# Side chain by side chain: a minibinder for a molybdenum transport protein

The target is the molybdenum ABC transporter substrate-binding protein from Actinomycetes.

Target sequence: MSRPSATLFSTLAVRGALESEVLPRLRKTFDVAASFDPTSVLVNRIDAGERPDIVVAVSDALDKLRQRGVVTARSAVARTGIGVGTASGAVAPQISTVPELVHALRSAQSVAYSRSGASGLYFAGLLDRLGIADDINRRATIIDKGFTGQAVVDGRADLAIQQISELAFIDGIKIAGPLPEAVQHYTDFGAACFTGSAAAARDILRELTSEYARSAYRRAGLDC

Starting binder sequence: MEEILREHRRLMIEARRQGASDDELFDLKLEFFDEIVRREGGGPEEWRIRLFDAVIAFEPPRN

Here is the predicted structure of the unmutated complex.
């Protein structure tokens, strides 16, 4: 290959937009190897010695990496909120209010949420604050680092909790709706180059934050 | 916030006087929380979290 090589670590939240639109465009110019994990897993891989050229992750995590001198200053990418997904053929529960959400969660045979992703960390805390964590977690399907919608497709859970864009990525999932605004949590995602990465990384970062990319994020269910 | 929490406490105390169960009080807390957030136009997340925690924590005196 004559194209310059680069490695990209990315959160799952933008995977749909990157795979369908942004990476194909970048790959006309660069040989980009992309790896997708929750932000906390990406940080652990970096702490274990992995050195990508570009990281797309939760903005707060990038700020911490920046303070450690690991990455450059971040650029804003997109944000999304948390939603509830069901199987496409199932009747979606009503979740417009906090009482409706609590009823839906208690009625599910199993709720799938992420152990390590930003949405799952928030949701676990929400269950605690609602006082229903013991009840829900007795039956929960905990997903270590993947898409919770897959657990619903596979029949392991009735409801999937994840970022709306991550639910939308999985074929066979219907989004019942966002969490009620009263308990919603929005997560901001950014992108940064690794300190000392080649000039190709800066070009890739510029594309990840371009209007072309922003349009792709919106089609994938993110805000920007 | 203080005025909202005074309203909450009055409503919970009155519901208990009228015989509300612990389950009914829990539902009323959640309804109150949804209503206040709607009334205030959403509000910043930190404010919503503080309101939620205060609403959940209050236990009116038993009859």
């Amino acid at each position: 290959m004559s194209r310059p090589s680069a490695t990209l670590f990315s959160t799952l939240a933008v995977r749909g937009a990157l795979e369908s639109e942004v990476l194909p465009r970048l790959r006309k110019t660069f040989d980009v190897a992309a790896s997708f994990d929750p932000t906390s897993v990406l940080v652990n891989r970096i702490d274990a010695g992995e050195r990508p050229d570009i990281v797309v992750a939760v903005s707060d995590a990038l700020d911490k990496l920046r303070q450690r001198g690991v990455v450059t200053a971040r650029s804003a990418v997109a944000r999304t909120g948390i939603g509830v997904g069901t199987a496409s053929g199932a009747v979606a529960p009503q979740i417009s209010t906090v009482p409706e959400l609590v009823h839906a969660l208690r009625s599910a045979q199993s709720v799938a949420y992420s152990r390590s992703g930003a949405s799952g960390l928030y949701f676990a805390g929400l269950l605690d604050r609602l006082g229903i964590a013991d009840d829900i977690n007795r039956r929960a399907t905990i997903i270590d680092k993947g898409f919770t919608g897959q657990a619903v497709v596979d029949g392991r859970a009735d409801l999937a909790i994840q970022q709306i864009s991550e639910l939308a990525f999985i074929d066979g999932i219907k989004i019942a709706g966002p969490l009620p605004e009263a308990v919603q949590h929005y997560t901001d995602f950014g992108a940064a180059c690794f300190t000392g990465s080649a000039a190709a990384a800066r070009d890739i970062l510029r594309e990840l934050t371009s209007e072309y990319a922003r349009s792709a994020y919106r089609r994938a269910g993110l805000d920007c | 916030m203080e005025e909202i929490l005074r309203e909450h406490r009055r409503l919970m105390i009155e519901a208990r006087r009228q015989g509300a169960s612990d389950d009914e009080l829990f539902d009323l807390k959640l309804e109150f929380f949804d209503e206040i957030v709607r009334r205030e136009g959403g509000g910043p997340e930190e404010w919503r979290i503080r309101l939620f925690d205060a609403v959940i924590a209050f236990e009116p005196p038993r009859n």

Every structure and every effect described here comes from comparing computer predictions, and none has been measured.

## The target loop from E181 to H185

The first round changes V to K at position 37, in the binder's second helix, where the valine rests against the target's A182. With lysine, predicted binding comes out weaker than for the starting design. The variant cannot be placed on the target with confidence, so its contacts are unknown. A long, charged side chain is probably a poor partner for alanine's small, nonpolar methyl group. V37 stays.

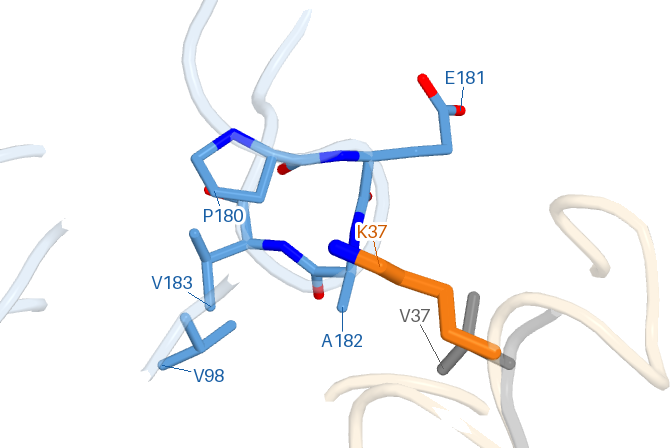
V to K at position 37, laid onto the earlier design's pose, with the old side chain in gray, the new one in orange and target residues V98 and P180 to V183 in blue. Here and below, any dashes link polar atoms that lie close in one sampled model; the text goes by what most predictions agree on, which may be fewer bonds.

Next comes E to D at position 45, in the binder's third helix. The glutamate lies against the target's H185 and forms a hydrogen bond with it. The predicted outcome for engagement of the target is a loss, and no reliable arrangement of the two proteins emerges. Aspartate keeps the negative charge but is one carbon shorter, which suggests that reach matters here.

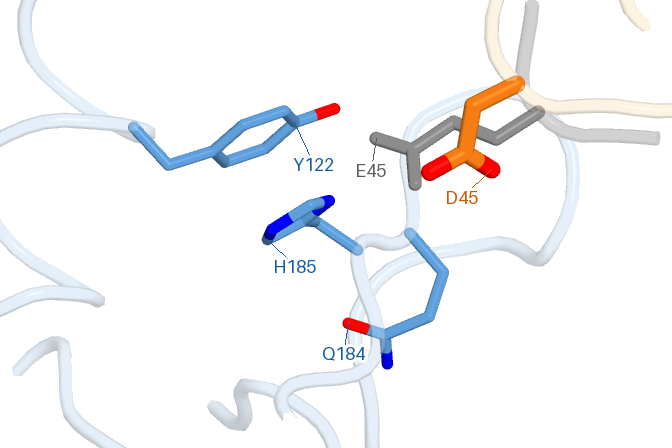
E to D at position 45, with target residues Y122, Q184 and H185.

The same glutamate, partner of the target's H185, is replaced again with E to K at position 45. Predicted affinity for this variant goes down, and its placement is uncertain. Lysine has plenty of length, but it reverses the charge and cannot accept a hydrogen bond, either of which could spoil the pairing with histidine. E45 is kept.

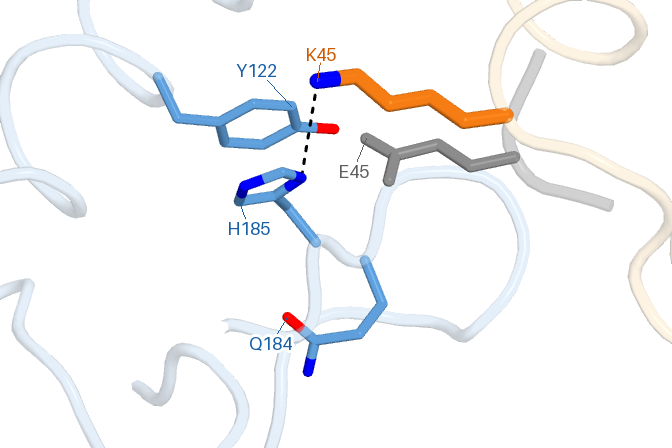
E to K at position 45, shown beside the target's Y122, Q184 and H185.

One helical turn along, the change is R to P at position 48. This arginine leans on the target's A182 and forms hydrogen bonds to the backbone of E181, A182 and Q184. With proline, modelled binding comes out weaker than for the best design so far, which is still the starting one. There is no dependable complex to inspect, but proline cannot donate those bonds and may also distort the helix.

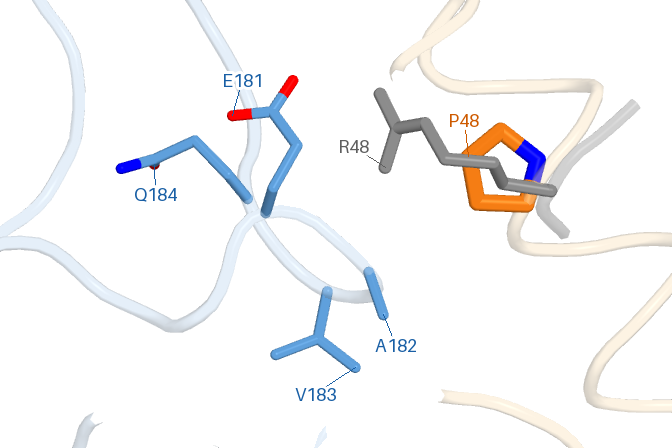
R to P at position 48, overlaid on the earlier design's pose, with target residues E181 to Q184.

Another round changes R to L at position 48, again replacing the arginine that holds the target loop by its backbone. The computed outcome for target engagement is a loss, with the binder's position left unresolved. Leucine is comfortable in helices, so the likelier problem is that its hydrocarbon side chain offers nothing to the loop's carbonyl oxygens. R48 remains.

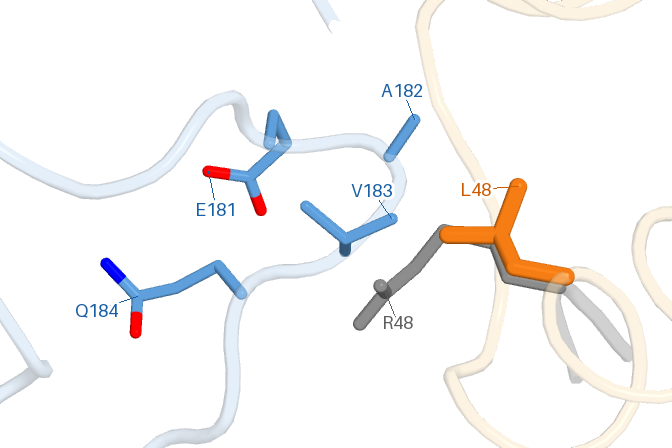
R to L at position 48, with the target's E181, A182, V183 and Q184.

## Helix 2 and the surface around the target's V102

In the binder's second helix, the next change is F to Y at position 26. The phenylalanine only grazes the target's V102, R106 and L130. Predicted affinity for the tyrosine variant goes up. Y26 forms a hydrogen bond to the backbone of the target's L130, so the added hydroxyl seems to give a loosely placed ring a definite attachment point. This variant becomes the best design so far, and Y26 is carried forward.

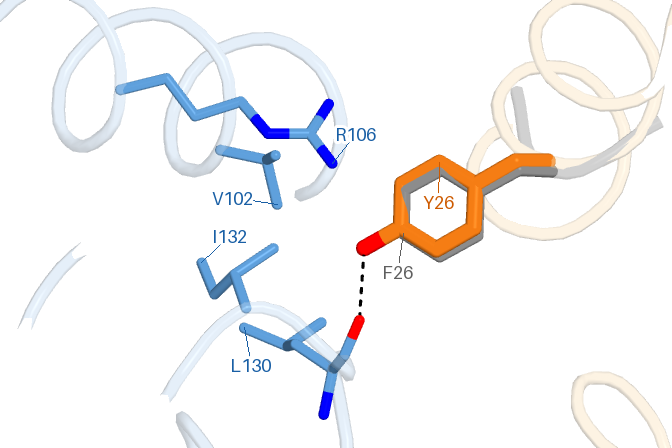
F to Y at position 26, among target residues V102, R106, L130 and I132.

A turn away comes L to M at position 30. The leucine nestles against a nonpolar patch formed by the target's V98, P99 and V102. With methionine, predicted binding comes out far weaker than for the best design so far, and the model finds no convincing way to seat the binder. Methionine is also hydrophobic and similar in size, but it is unbranched and more flexible, so the patch may depend on leucine's particular shape.

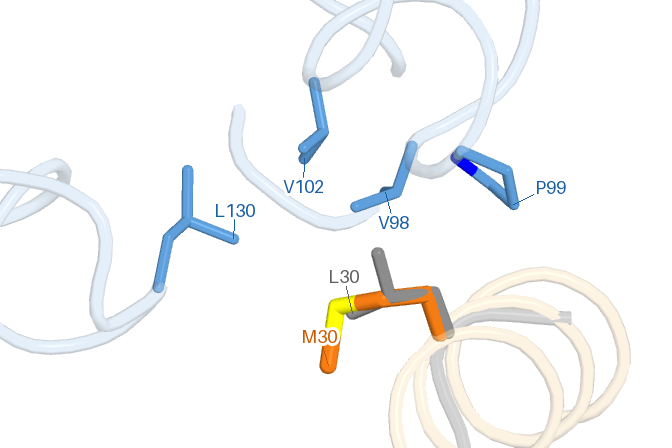
L to M at position 30, with target residues V98, P99, V102 and L130.

The following round changes L to A at position 30, replacing the same leucine over the target's V98, P99 and V102. The expected outcome for engagement is a large loss. No trustworthy structure results, but alanine is presumably too short to cover the patch. Together with the methionine result, this suggests that both bulk and shape count, and L30 stays.

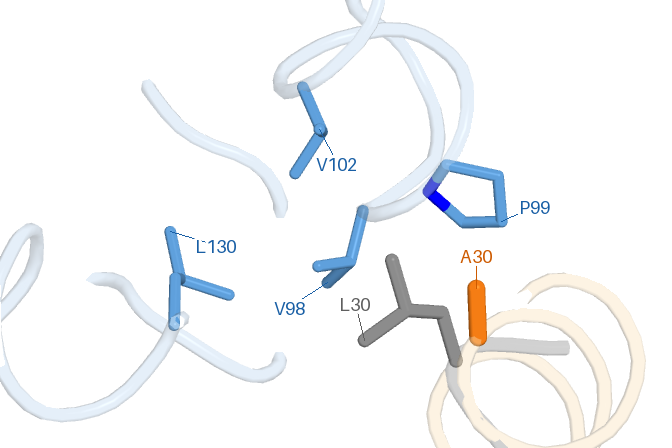
L to A at position 30, laid onto the earlier design's pose, with the target's V98, P99, V102 and L130.

## Helix 3 and the target's A182 and H185

Back on the third helix, the change is R to T at position 48, where arginine bonds to the backbone of the target's E181, A182 and Q184. Predicted affinity drops sharply against the best design so far, and the binding geometry is uncertain. Threonine can donate a hydrogen bond, but it is probably too short to reach the loop, and its branching close to the backbone tends to suit helices poorly.

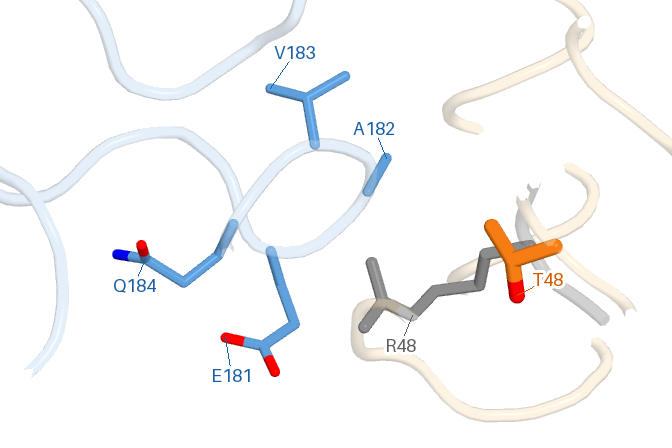
R to T at position 48, alongside target residues E181 to Q184.

Next is R to Q at position 48, putting an amide in place of the charged group that meets the loop's backbone. With glutamine, computed binding comes out weaker than for the best design so far. Q48 only brushes the target's A182, and the hydrogen bonds to the loop are gone. Elsewhere, the binder's F33 loses contact with the target's V98. Arginine may therefore help to seat the neighboring helix too, and it is retained.

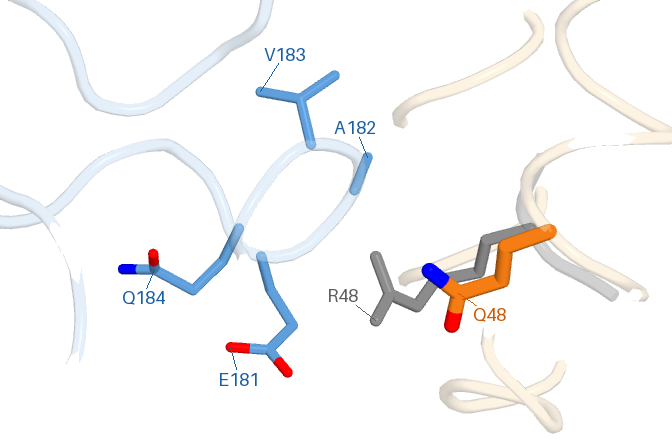
R to Q at position 48, with target residues E181, A182, V183 and Q184.

Then comes E to H at position 45, replacing the glutamate that touches and hydrogen bonds to the target's H185. The modelled outcome for engagement is a loss, and the complex is too uncertain to read contacts from. Histidine can form hydrogen bonds, but like aspartate and lysine it lacks glutamate's combination of reach and negative charge, which may be what this site favors. E45 stays.

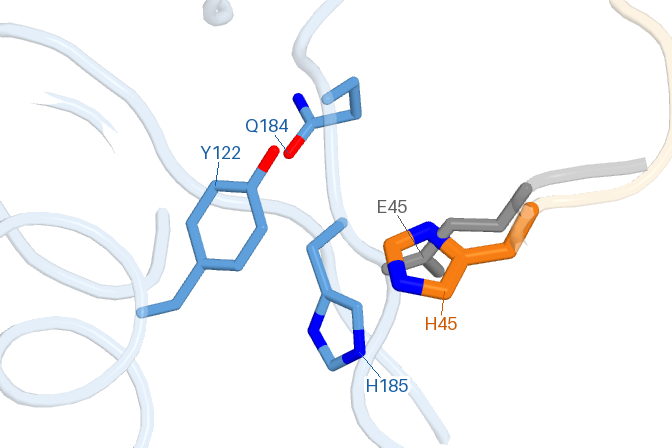
E to H at position 45, with the target's Y122, Q184 and H185.

## The middle and end of helix 2

This round changes D to P at position 34. The aspartate sits against the target's T97 and V98 and forms a hydrogen bond to the backbone of V98. Predicted affinity for the proline variant falls steeply, with no clear placement on the target. Aspartate is well suited to accepting a bond from an exposed backbone NH at the start of a helix, where V98 lies. Proline's side chain cannot do that, and it may kink the binder's own helix.

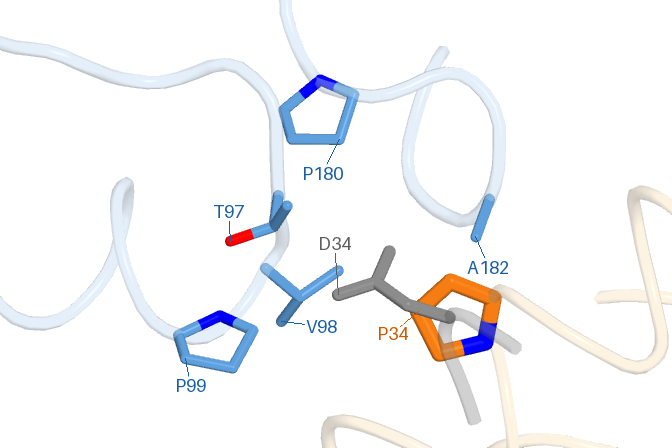
D to P at position 34, with target residues including T97, V98 and P99.

The next change, D to F at position 34, replaces the same aspartate beside the target's T97 and V98. With phenylalanine, binding is predicted to be far weaker than for the best design so far. The new contacts cannot be established, and the ring may simply be too bulky. Both replacements remove the side chain's ability to accept a hydrogen bond, which is the simplest shared explanation. D34 is kept.

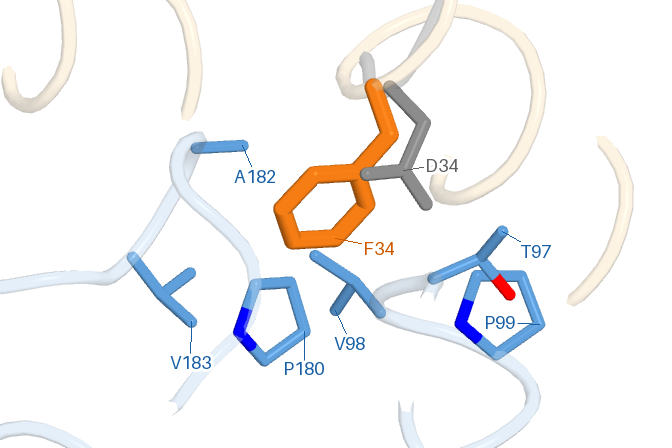
D to F at position 34, overlaid on the earlier design's pose, with target residues including T97, V98, P99 and A182.

Near the end of the same helix, the change is E to N at position 40. This glutamate makes no consistent contact with the target. The predicted outcome for engagement is a large improvement. Asparagine has no lasting contact with the target either, so the contacts do not explain the gain. Removing a negative charge or altering how the helix ends might contribute, though both are guesses. N40 joins Y26 in the best design so far.

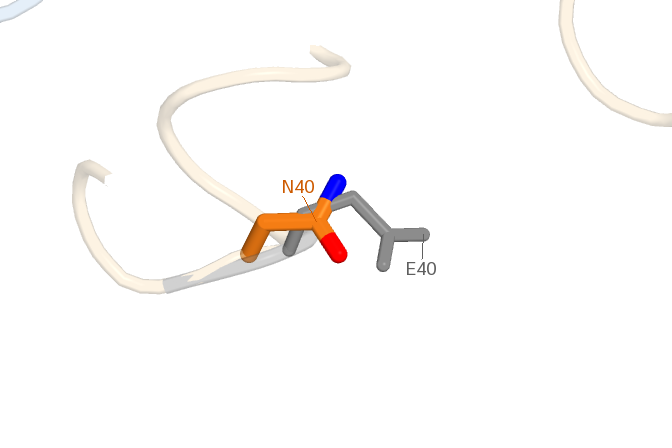
E to N at position 40, with no target residue close enough to be drawn.

## Helix 3 and the target's R129 and L130

On the third helix, the next round changes I to S at position 49. The isoleucine lies along the target's R129, while its own backbone forms a hydrogen bond with that arginine. Predicted affinity stays about the same. S49 keeps the backbone bond and trades the nonpolar contact for a side-chain hydrogen bond to R129. The exchange appears roughly even, and the change is not carried forward.

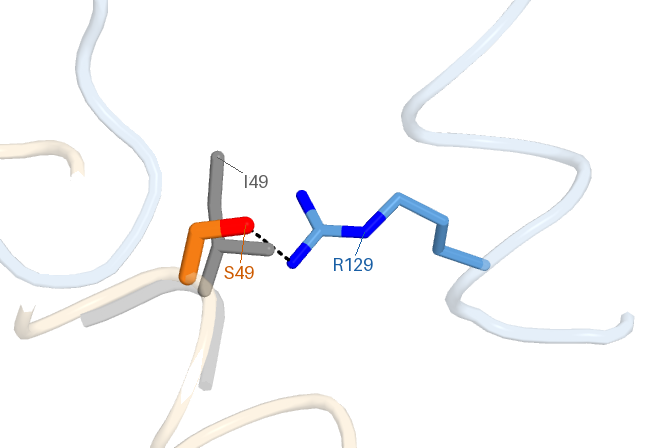
I to S at position 49, with target residue R129.

Another round changes I to N at position 49, again replacing the isoleucine that flanks the target's R129. With asparagine, modelled binding comes out about equal to the best design so far. N49 rests against R129 and hydrogen bonds to it through its side chain, while the backbone bond drops out. Arginine has a nonpolar stem and a polar tip, which may be why it accepts such different neighbors. I49 stays.

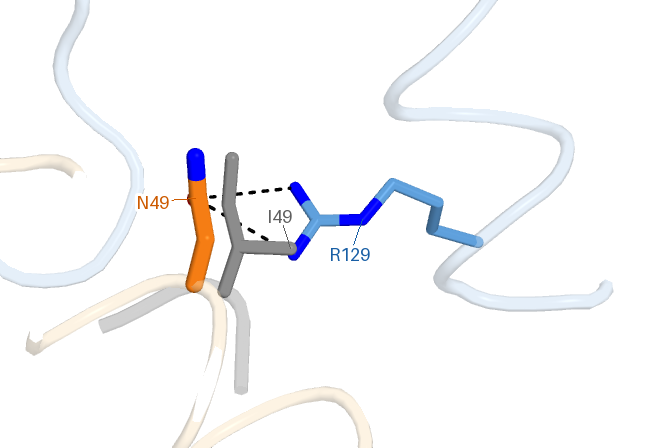
I to N at position 49, beside the target's R129.

A turn further on comes F to L at position 52, where the phenylalanine presses against the target's R129 and L130. The computed outcome for engagement is an improvement. L52 keeps the contact with L130 and no longer leans on R129. A smaller aliphatic side chain may fit against the target's leucine more comfortably than a rigid ring, although the contacts alone do not settle this. L52 is adopted.

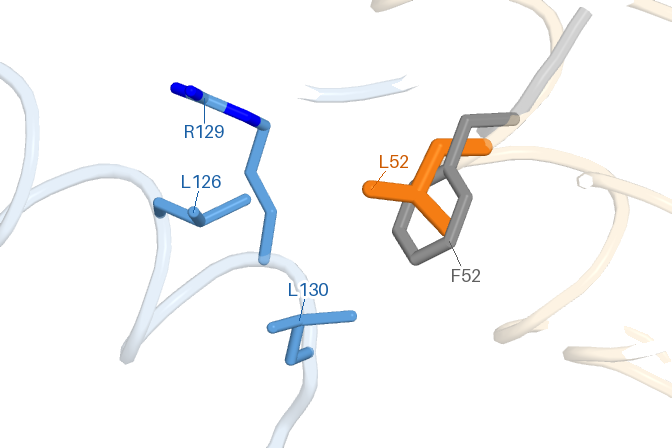
F to L at position 52, with target residues L126, R129 and L130.

## The interface as a whole

The best design overall combines F to Y at position 26, E to N at position 40 and F to L at position 52. Its predicted binding is far stronger than that of the starting design, and its interface is modelled with confidence.

Final binder sequence: MEEILREHRRLMIEARRQGASDDELYDLKLEFFDEIVRRNGGGPEEWRIRLLDAVIAFEPPRN

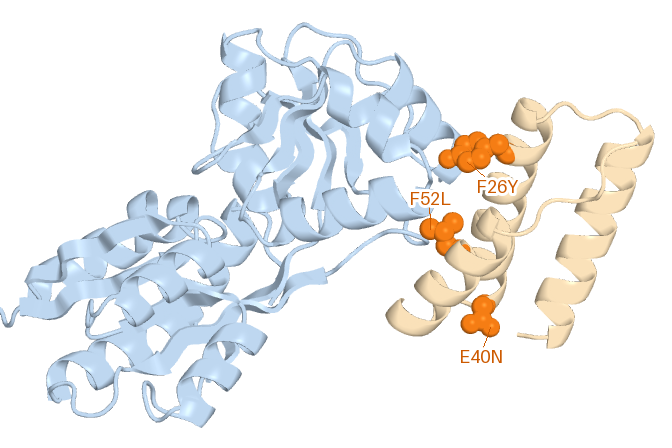
The whole final complex, with the target in pale blue, the binder in pale orange and the side chains that differ from the start as orange spheres.

The predictions favor a binder with a closely fitted nonpolar face. The binder's L30 covers the target's V98, P99 and V102, its F33 spans V98, A182 and V183, and its V37 meets A182. At position 52, leucine is preferred to phenylalanine against the target's L130. Being hydrophobic does not seem to be enough, since even methionine is a costly substitute at position 30.

Around that face, the predictions favor polar side chains that reach specific partners, often in the target's backbone. That means tyrosine at position 26 for the backbone of L130, aspartate at 34 for that of V98, and arginine at 48 for that of E181, A182 and Q184, along with glutamate at 45 for H185. Position 49 is more forgiving, taking isoleucine, serine or asparagine about equally. Position 40 strongly favors asparagine over glutamate, despite making no steady contact.

The changes to avoid, on these predictions, are lysine at position 37, a smaller or more flexible residue at 30, proline at 34 or 48, and replacements at 34, 45 or 48 that give up the original side chain's reach or hydrogen-bonding chemistry.